Methylglyoxal synthase presents a binder with a chemically mixed surface. Along a mostly helical site, greasy and aromatic side chains lie among glutamines, arginines and exposed backbone, so a partner has to cover the oily parts without stranding the polar ones. Here, variants of a 72-residue minibinder were ranked against that site. Every structure and outcome below was computed, not measured.

Target sequence: MEFISQPIPATKRVALVAHDNRKGALIEWCSRHRELLQRHRLVGTGTTGSKIEAATGLQVEKLLSGPMGGDQQLGARICQGEVDLLIFFWDPFEPMPHDPDVKALLRIAAVWNIPVACNGASADMMVQSVLMEREFEREVPDYQGYLAGR

Starting binder: GPVDLEFLTEEEEIMDLAQMNILYNENVKAYEKGDLARQERILAEFADKFGEENPIYQEALGFYKEAKAAAQ

Folding the sequences together gives this model.
Amino acid sequence: MEFISQPIPATKRVALVAHDNRKGALIEWCSRHRELLQRHRLVGTGTTGSKIEAATGLQVEKLLSGPMGGDQQLGARICQGEVDLLIFFWDPFEPMPHDPDVKALLRIAAVWNIPVACNGASADMMVQSVLMEREFEREVPDYQGYLAGR
Amino acid sequence: GPVDLEFLTEEEEIMDLAQMNILYNENVKAYEKGDLARQERILAEFADKFGEENPIYQEALGFYKEAKAAAQ
């Protein structure tokens, strides 16, 4: 696998995802960090995005809701360099049948080398980084080169 | 020689998943625009590369069937 360098911009595109039983925690986290999050571009699933907007007044781009639609759309955006940070509060105890696939989404995020926070502690540290407001470089797969070599 | 079993490497699995996610997302975009012909082409490519039994394909097909029914 060949890798190339790509920037993560100073204004982050932040994906906000939660399993059903974790949505309350994610919404509360967003409320605590509302002023910081206003400086960035937010995307989430339709239900999660709508609940965050209602609780915080933040603008959240809402992906089409479907049984598996949110995680496929987020996966595509990650692979295409359209997501810079992933905040994914997944439920380790009682995932619901319609909850996003944890393994698939985290593998994509790991390969495309974006920061990931899966709980409040990690998300708090992420947004306190000096890199949260700065452009920085990361290595990602040369996806077009991979396709051309197939 | 050894039996030629077609096993995907971890690299191949994640890249196939990436491609499936991209095709799924393009189908959703076509669905939102009402572009049935584009949905058909995307679904044909998906089925050819990854099979119709794939759960991601089946959900994308559902969007197409819904759009087609609404256009009649």
């Amino acid at each position: 696998m060949e890798f190339i360098s790509q920037p993560i911009p100073a204004t982050k595109r932040v994906a906000l995802v939660a399993h059903d039983n974790r949505k309350g925690a994610l919404i509360e986290w967003c409320s605590r960090h509302r002023e910081l999050l206003q400086r960035h571009r937010l995307v989430g699933t339709g239900t999660t995005g709508s609940k965050i907007e209602a609780a915080t007044g933040l603008q959240v781009e809402k992906l089409l809701s479907g049984p598996m639609g949110g995680d496929q759309q987020l996966g595509a955006r990650i692979c295409q360099g359209e997501v810079d940070l992933l905040i994914f509060f997944w439920d380790p105890f009682e995932p619901m049948p319609h909850d996003p696939d944890v393994k698939a989404l985290l593998r994509i995020a790991a390969v495309w080398n974006i920061p990931v926070a899966c709980n409040g502690a990690s998300a708090d540290m992420m947004v306190q980084s000096v890199l949260m407001e700065r452009e920085f470089e990361r290595e990602v797969p040369d996806y077009q080169g991979y396709l051309a070599g197939r | 020689g050894p039996v030629d079993l077609e096993f995907l490497t971890e690299e191949e699995e994640i890249m196939d998943l990436a491609q499936m996610n991209i095709l799924y997302n393009e189908n959703v975009k076509a669905y939102e625009k009402g572009d049935l012909a584009r949905q058909e082409r995307i679904l044909a490519e998906f089925a050819d590369k990854f099979g119709e039994e794939n759960p991601i394909y089946q959900e994308a097909l559902g969007f197409y069937k819904e759009a087609k029914a609404a256009a009649q």

## Mutant 1: I14M

With I14M, the complex was predicted to form far less readily. Ile14, on the binder's first helix, had rested against the target's Arg107, Ile108 and Val111, whereas the mutant could not be placed reliably. This patch may need a compact, branched side chain.

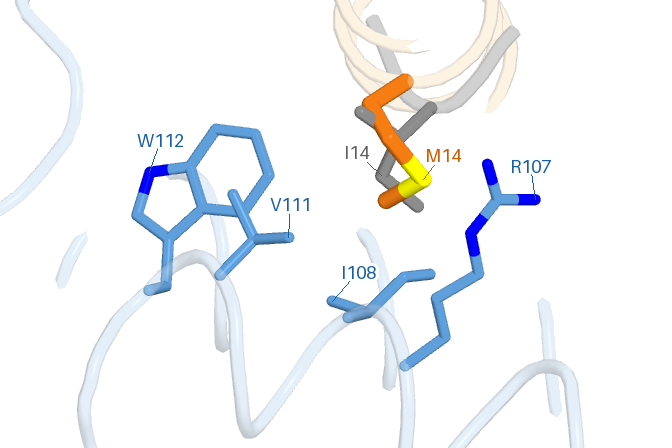
I14M beside Arg107, Ile108, Val111 and Trp112, with the old side chain gray, the new one orange and target residues blue. These views use one predicted model apiece and draw its polar contacts as dashes; the discussion ignores those that don't recur across predictions.

## Mutant 2: E13Q+I56M

For E13Q+I56M, the predicted call was better, and both changes were kept. Binder residue 13 gave up its salt bridge to the target's Arg107, while Met56, on the third helix, lay against target Gln72 as isoleucine had. The salt bridge appeared dispensable, but these contacts don't explain the gain.

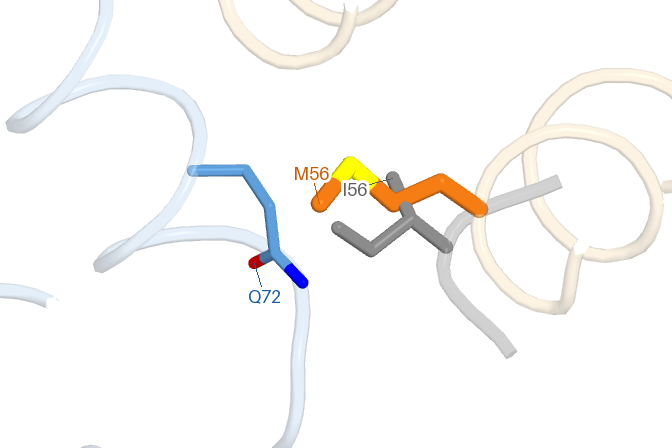
I56M beside the target's Gln72.

## Mutant 3: A18M+V28Y

For A18M+V28Y, predicted binding was far lower. The binder's Ala18 had nestled against target Cys79 and Trp112, and methionine also reached Tyr143. Binder residue 28 stayed on target Leu64, but the binder's Asn25 lost its hydrogen bond to target Gln73. Added bulk may have shifted the helix.

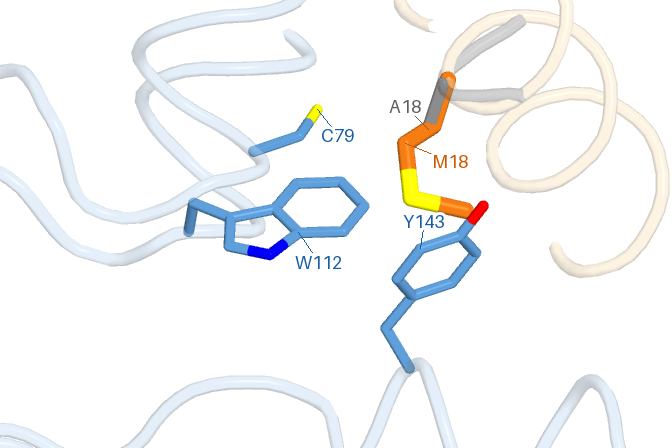
A18M among the target's Cys79, Trp112 and Tyr143.

## Mutant 4: L17P+E59L

Applied to the best design so far, L17P+E59L strongly disfavored modelled binding, leaving no trustworthy arrangement of the partners. The binder's Leu17 had touched target Ile108, while its Glu59 had no consistent partner. Proline disrupts helical hydrogen bonding, making it the likelier culprit, though it wasn't tested alone.

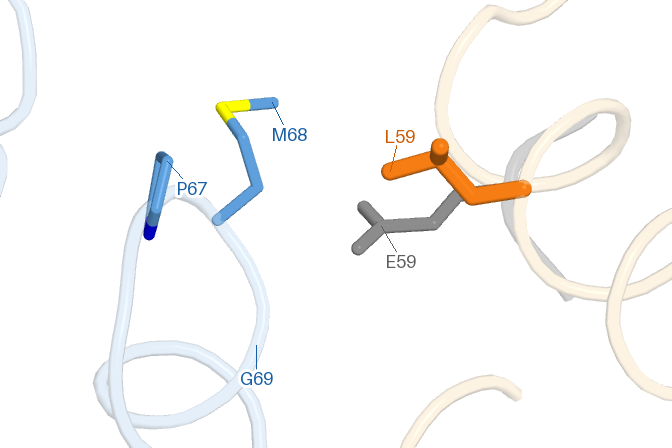
E59L, laid onto the earlier design's pose, near target Pro67, Met68 and Gly69.

## Mutant 5: N25S

N25S made the binder a tighter predicted partner and was carried forward. Asparagine had hydrogen-bonded to the target's Gln73 and leaned on Ala76, while the shorter serine only grazed both. The contacts offer no clear reason for the improvement.

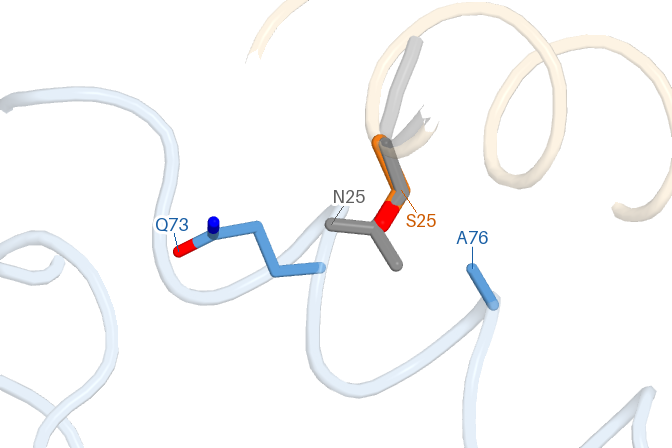
N25S beside the target's Gln73 and Ala76.

## Mutant 6: Q19R+F63L

After Q19R+F63L, the complex was expected to form far less readily. Binder residue 19 only skimmed the target before and after. On the third helix, Phe63 had covered target Leu64, but leucine merely brushed Met68. Losing that cover could have hurt, as could the new positive charge.

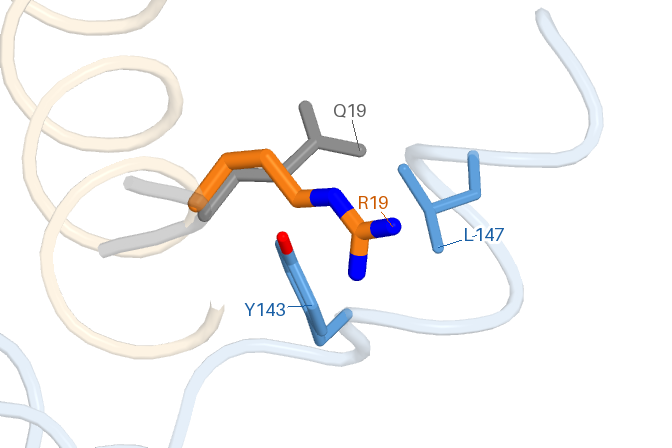
Q19R near the target's Tyr143 and Leu147.

## Mutant 7: E11I+L17W

The computed verdict on E11I+L17W was far worse. Binder residue 11 kept the target's Met1 but lost Tyr146, and residue 17 kept the target's Ala104 but lost Ile108. Tryptophan may have been too bulky to settle where leucine had, although either change could be responsible.

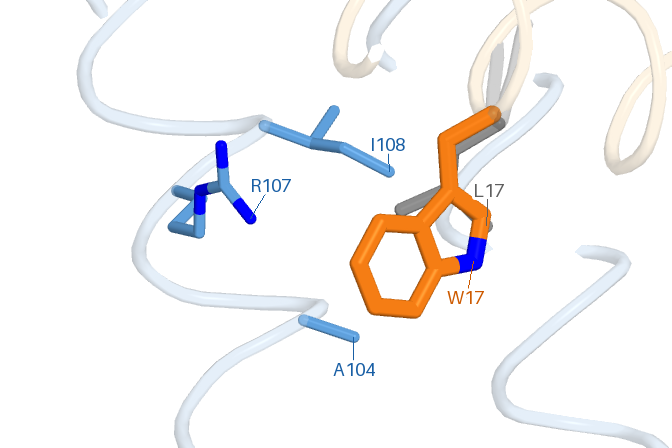
L17W beside the target's Ala104, Arg107 and Ile108.

## Mutant 8: L17F+N21Y

Modelled binding was lower for L17F+N21Y. The binder's Phe17 lost leucine's hold on target Ala104 and Ile108. Its Tyr21 retained asparagine's contacts with target Gln72, Gly75 and Ala76 and reached Ile108 itself. The two rings may have competed for space, and new hydrogen bonds elsewhere did not compensate.

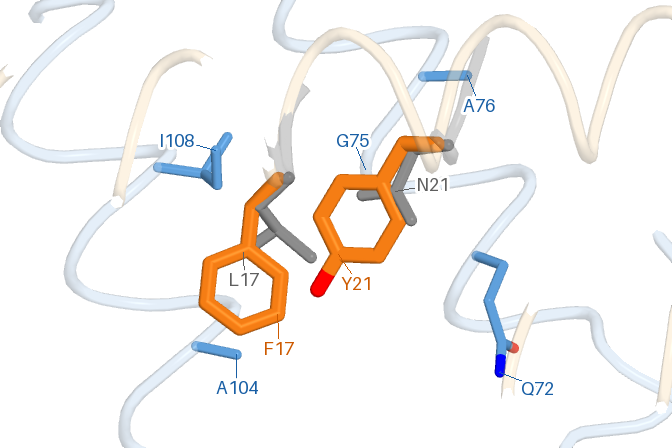
L17F+N21Y with the target's Gln72, Gly75, Ala76, Ala104 and Ile108.

## Mutant 9: Y24F+M56S

Added to the best design so far, Y24F+M56S favored predicted binding, and both changes stayed. Without its hydroxyl, the binder's ring at 24 lost a hydrogen bond to the target's Met68 backbone, but kept Gly69 and Gln72 and gained Leu64. The binder's Ser56 and Glu59 now both hydrogen-bonded to target Gln72. Better nonpolar contact, better polar pairing or both may have helped.

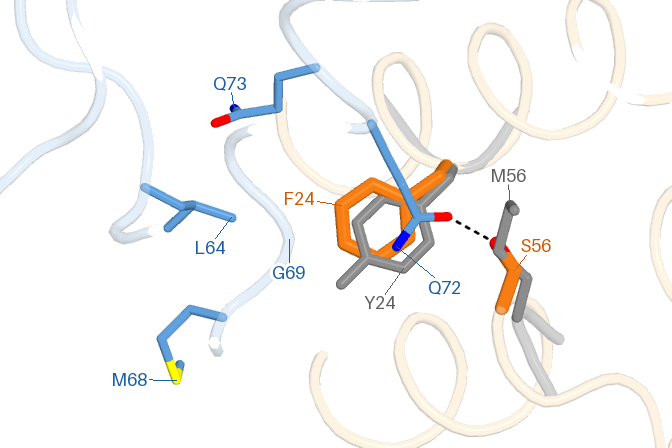
Y24F+M56S with the target's Leu64, Met68, Gly69 and Gln72.

## Mutant 10: S25N

S25N left the binder an essentially unchanged partner in the prediction, so serine stayed. Asparagine restored the hydrogen bond to target Gln73 and the contact with Ala76. Together with mutant 5, this suggests the bond added little, perhaps because water serves these groups about as well.

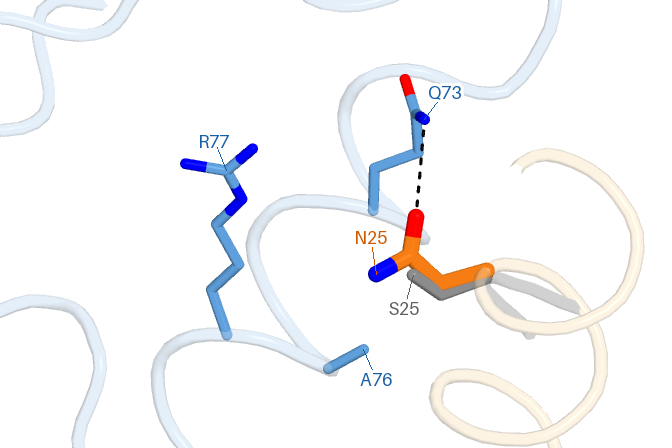
S25N near the target's Gln73, Ala76 and Arg77.

## Mutant 11: Q19R+V28L

With Q19R+V28L, the complex was predicted to form less readily. The binder's Arg19 remained peripheral. Its Leu28 reached target Gln73 as well as Leu64, but its Phe24 lost touch with Leu64. Leucine may have displaced that ring, though arginine, shared with mutant 6, was also suspect.

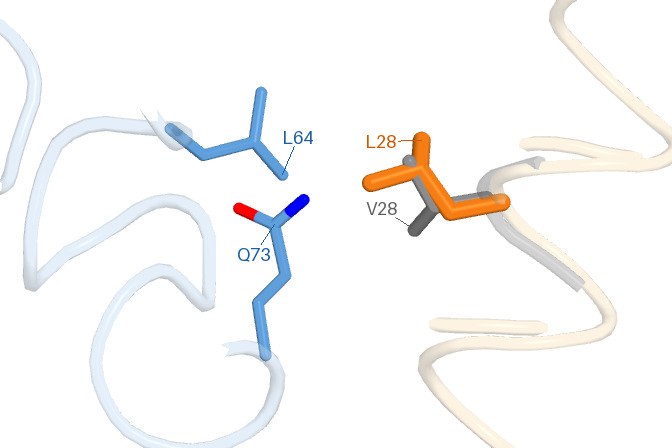
V28L beside the target's Leu64 and Gln73.

## Mutant 12: M15Q+N21I

For M15Q+N21I, the predicted call was far worse, with no dependable binding geometry. The binder's Met15 had sat among target Met1, Trp112, Pro141, Tyr143 and Tyr146, and its Asn21 against target Gln72, Gly75 and Ala76. A polar amide may suit the greasy pocket poorly, or branched isoleucine may fit badly against the target's helix.

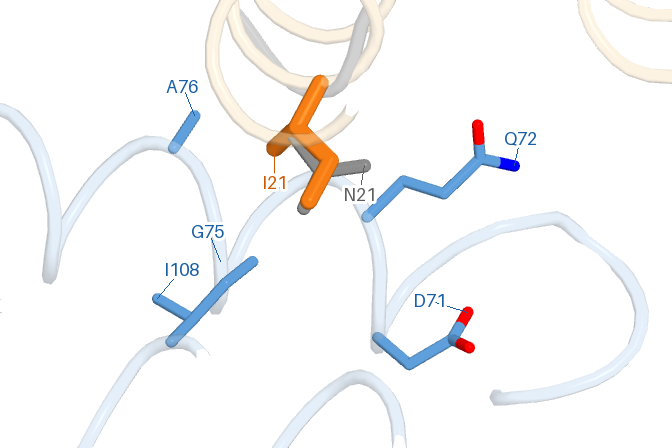
N21I, laid onto the earlier design's pose, near target Gln72, Gly75 and Ala76.

## Mutant 13: S56I+E59K

Predicted binding was higher for S56I+E59K, which became the best design so far. Binder residue 56 traded its hydrogen bond to target Gln72 for nonpolar contact, while Lys59 bonded to that glutamine as glutamate had. Combining cover with a hydrogen bond may suit Gln72, but neither change can be credited alone.

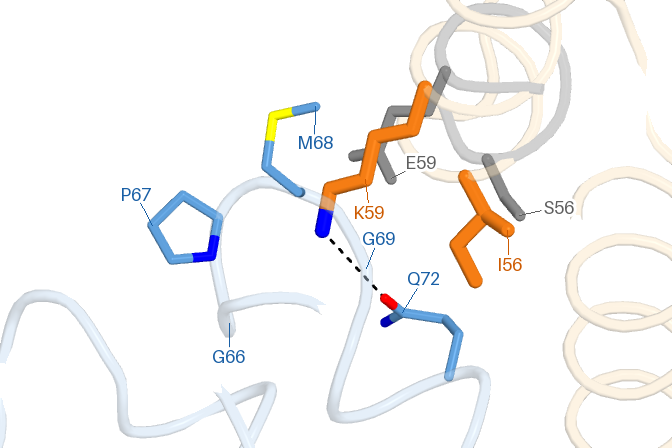
S56I+E59K with the target's Pro67, Met68, Gly69 and Gln72.

## Mutant 14: M15V+V28Y

Applied to the best design so far, M15V+V28Y was roughly neutral for computed binding and was not kept. Of methionine's target neighbors, Val15 retained only Tyr146, while binder residue 28 stayed on target Leu64. The contacts don't explain why so much lost packing was tolerated.

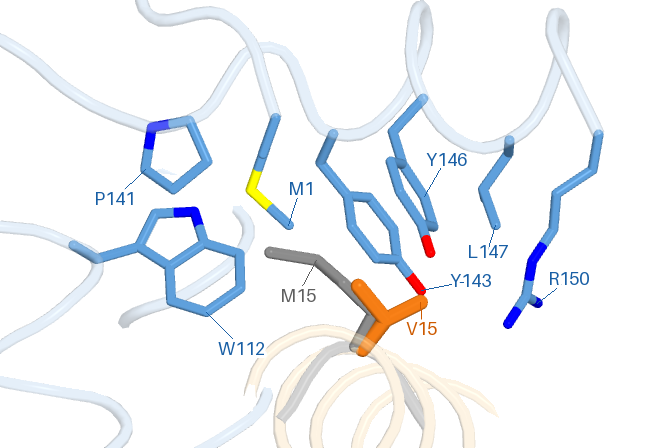
M15V among the target's Met1, Trp112, Pro141, Tyr143 and Tyr146.

## Mutant 15: A18I

A18I made the binder a looser predicted partner. Isoleucine kept alanine's contacts with target Cys79, Trp112 and Tyr143 and added Ile108, while the binder's Ile22 exchanged target Gln80 for Cys79. As mutant 3 also hinted, this spot probably has little spare room.

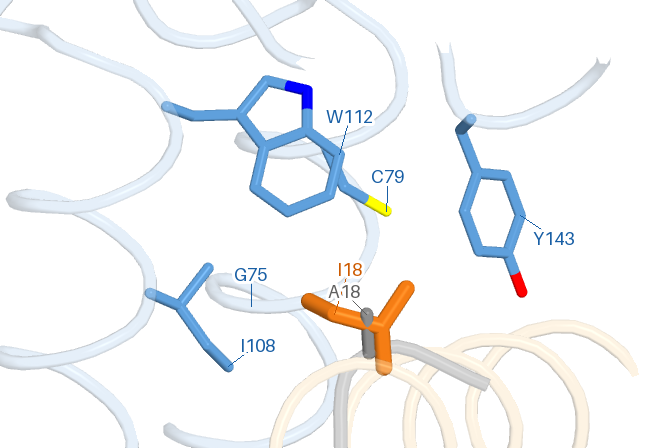
A18I among the target's Cys79, Ile108, Trp112 and Tyr143.

## Mutant 16: K59Q+F63W

After K59Q+F63W, the complex was expected to form less readily. Binder residue 59 switched its hydrogen bond from target Gln72 to the Pro67 backbone. The binder's Trp63 kept phenylalanine's contacts with target Leu64 and Met68 and bonded to the latter's backbone. Those bonds may not have repaid leaving Gln72 or accommodating a larger ring.

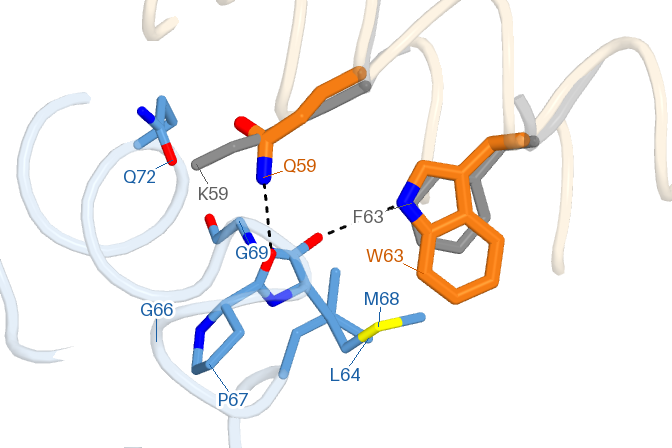
K59Q+F63W with the target's Leu64, Pro67, Met68 and Gln72.

## What this target wants

The best design overall was mutant 13, predicted to bind far better than the start. It carried E13Q+Y24F+N25S+E59K, with residue 56 back at isoleucine.

Its sequence: GPVDLEFLTEEEQIMDLAQMNILFSENVKAYEKGDLARQERILAEFADKFGEENPIYQKALGFYKEAKAAAQ

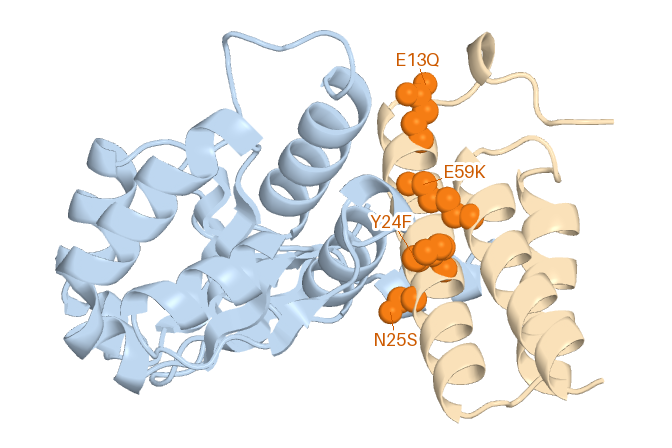
The whole complex, with the target pale blue, the binder pale orange and side chains that differ from the start as orange spheres.

The predictions favored a closely fitted nonpolar face on the binder's first helix: branched Ile14 by target Val111, Leu17 by target Ala104 and Ile108, and small Ala18 by target Cys79 and Trp112. The binder's Met15 filled an aromatic pocket, though valine was tolerated alongside V28Y. Its Asn21 and Ile22 lay around target Ala76, and its Glu10 and Asp16, never varied, paired with target Arg107 and Arg150.

Farther along, the favored design surrounded target Leu64 with binder Phe24, Val28 and Phe63, and met target Gln72 with binder Ile56 and a hydrogen bond from Lys59. Neither a salt bridge from binder position 13 nor a hydrogen bond from 25 appeared necessary. The predictions argued against methionine at 14 and extra bulk at 18. Less certainly, because the changes came in pairs, they disfavored proline or aromatic rings at 17, arginine at 19, large hydrophobic residues at 21 and replacing Phe63.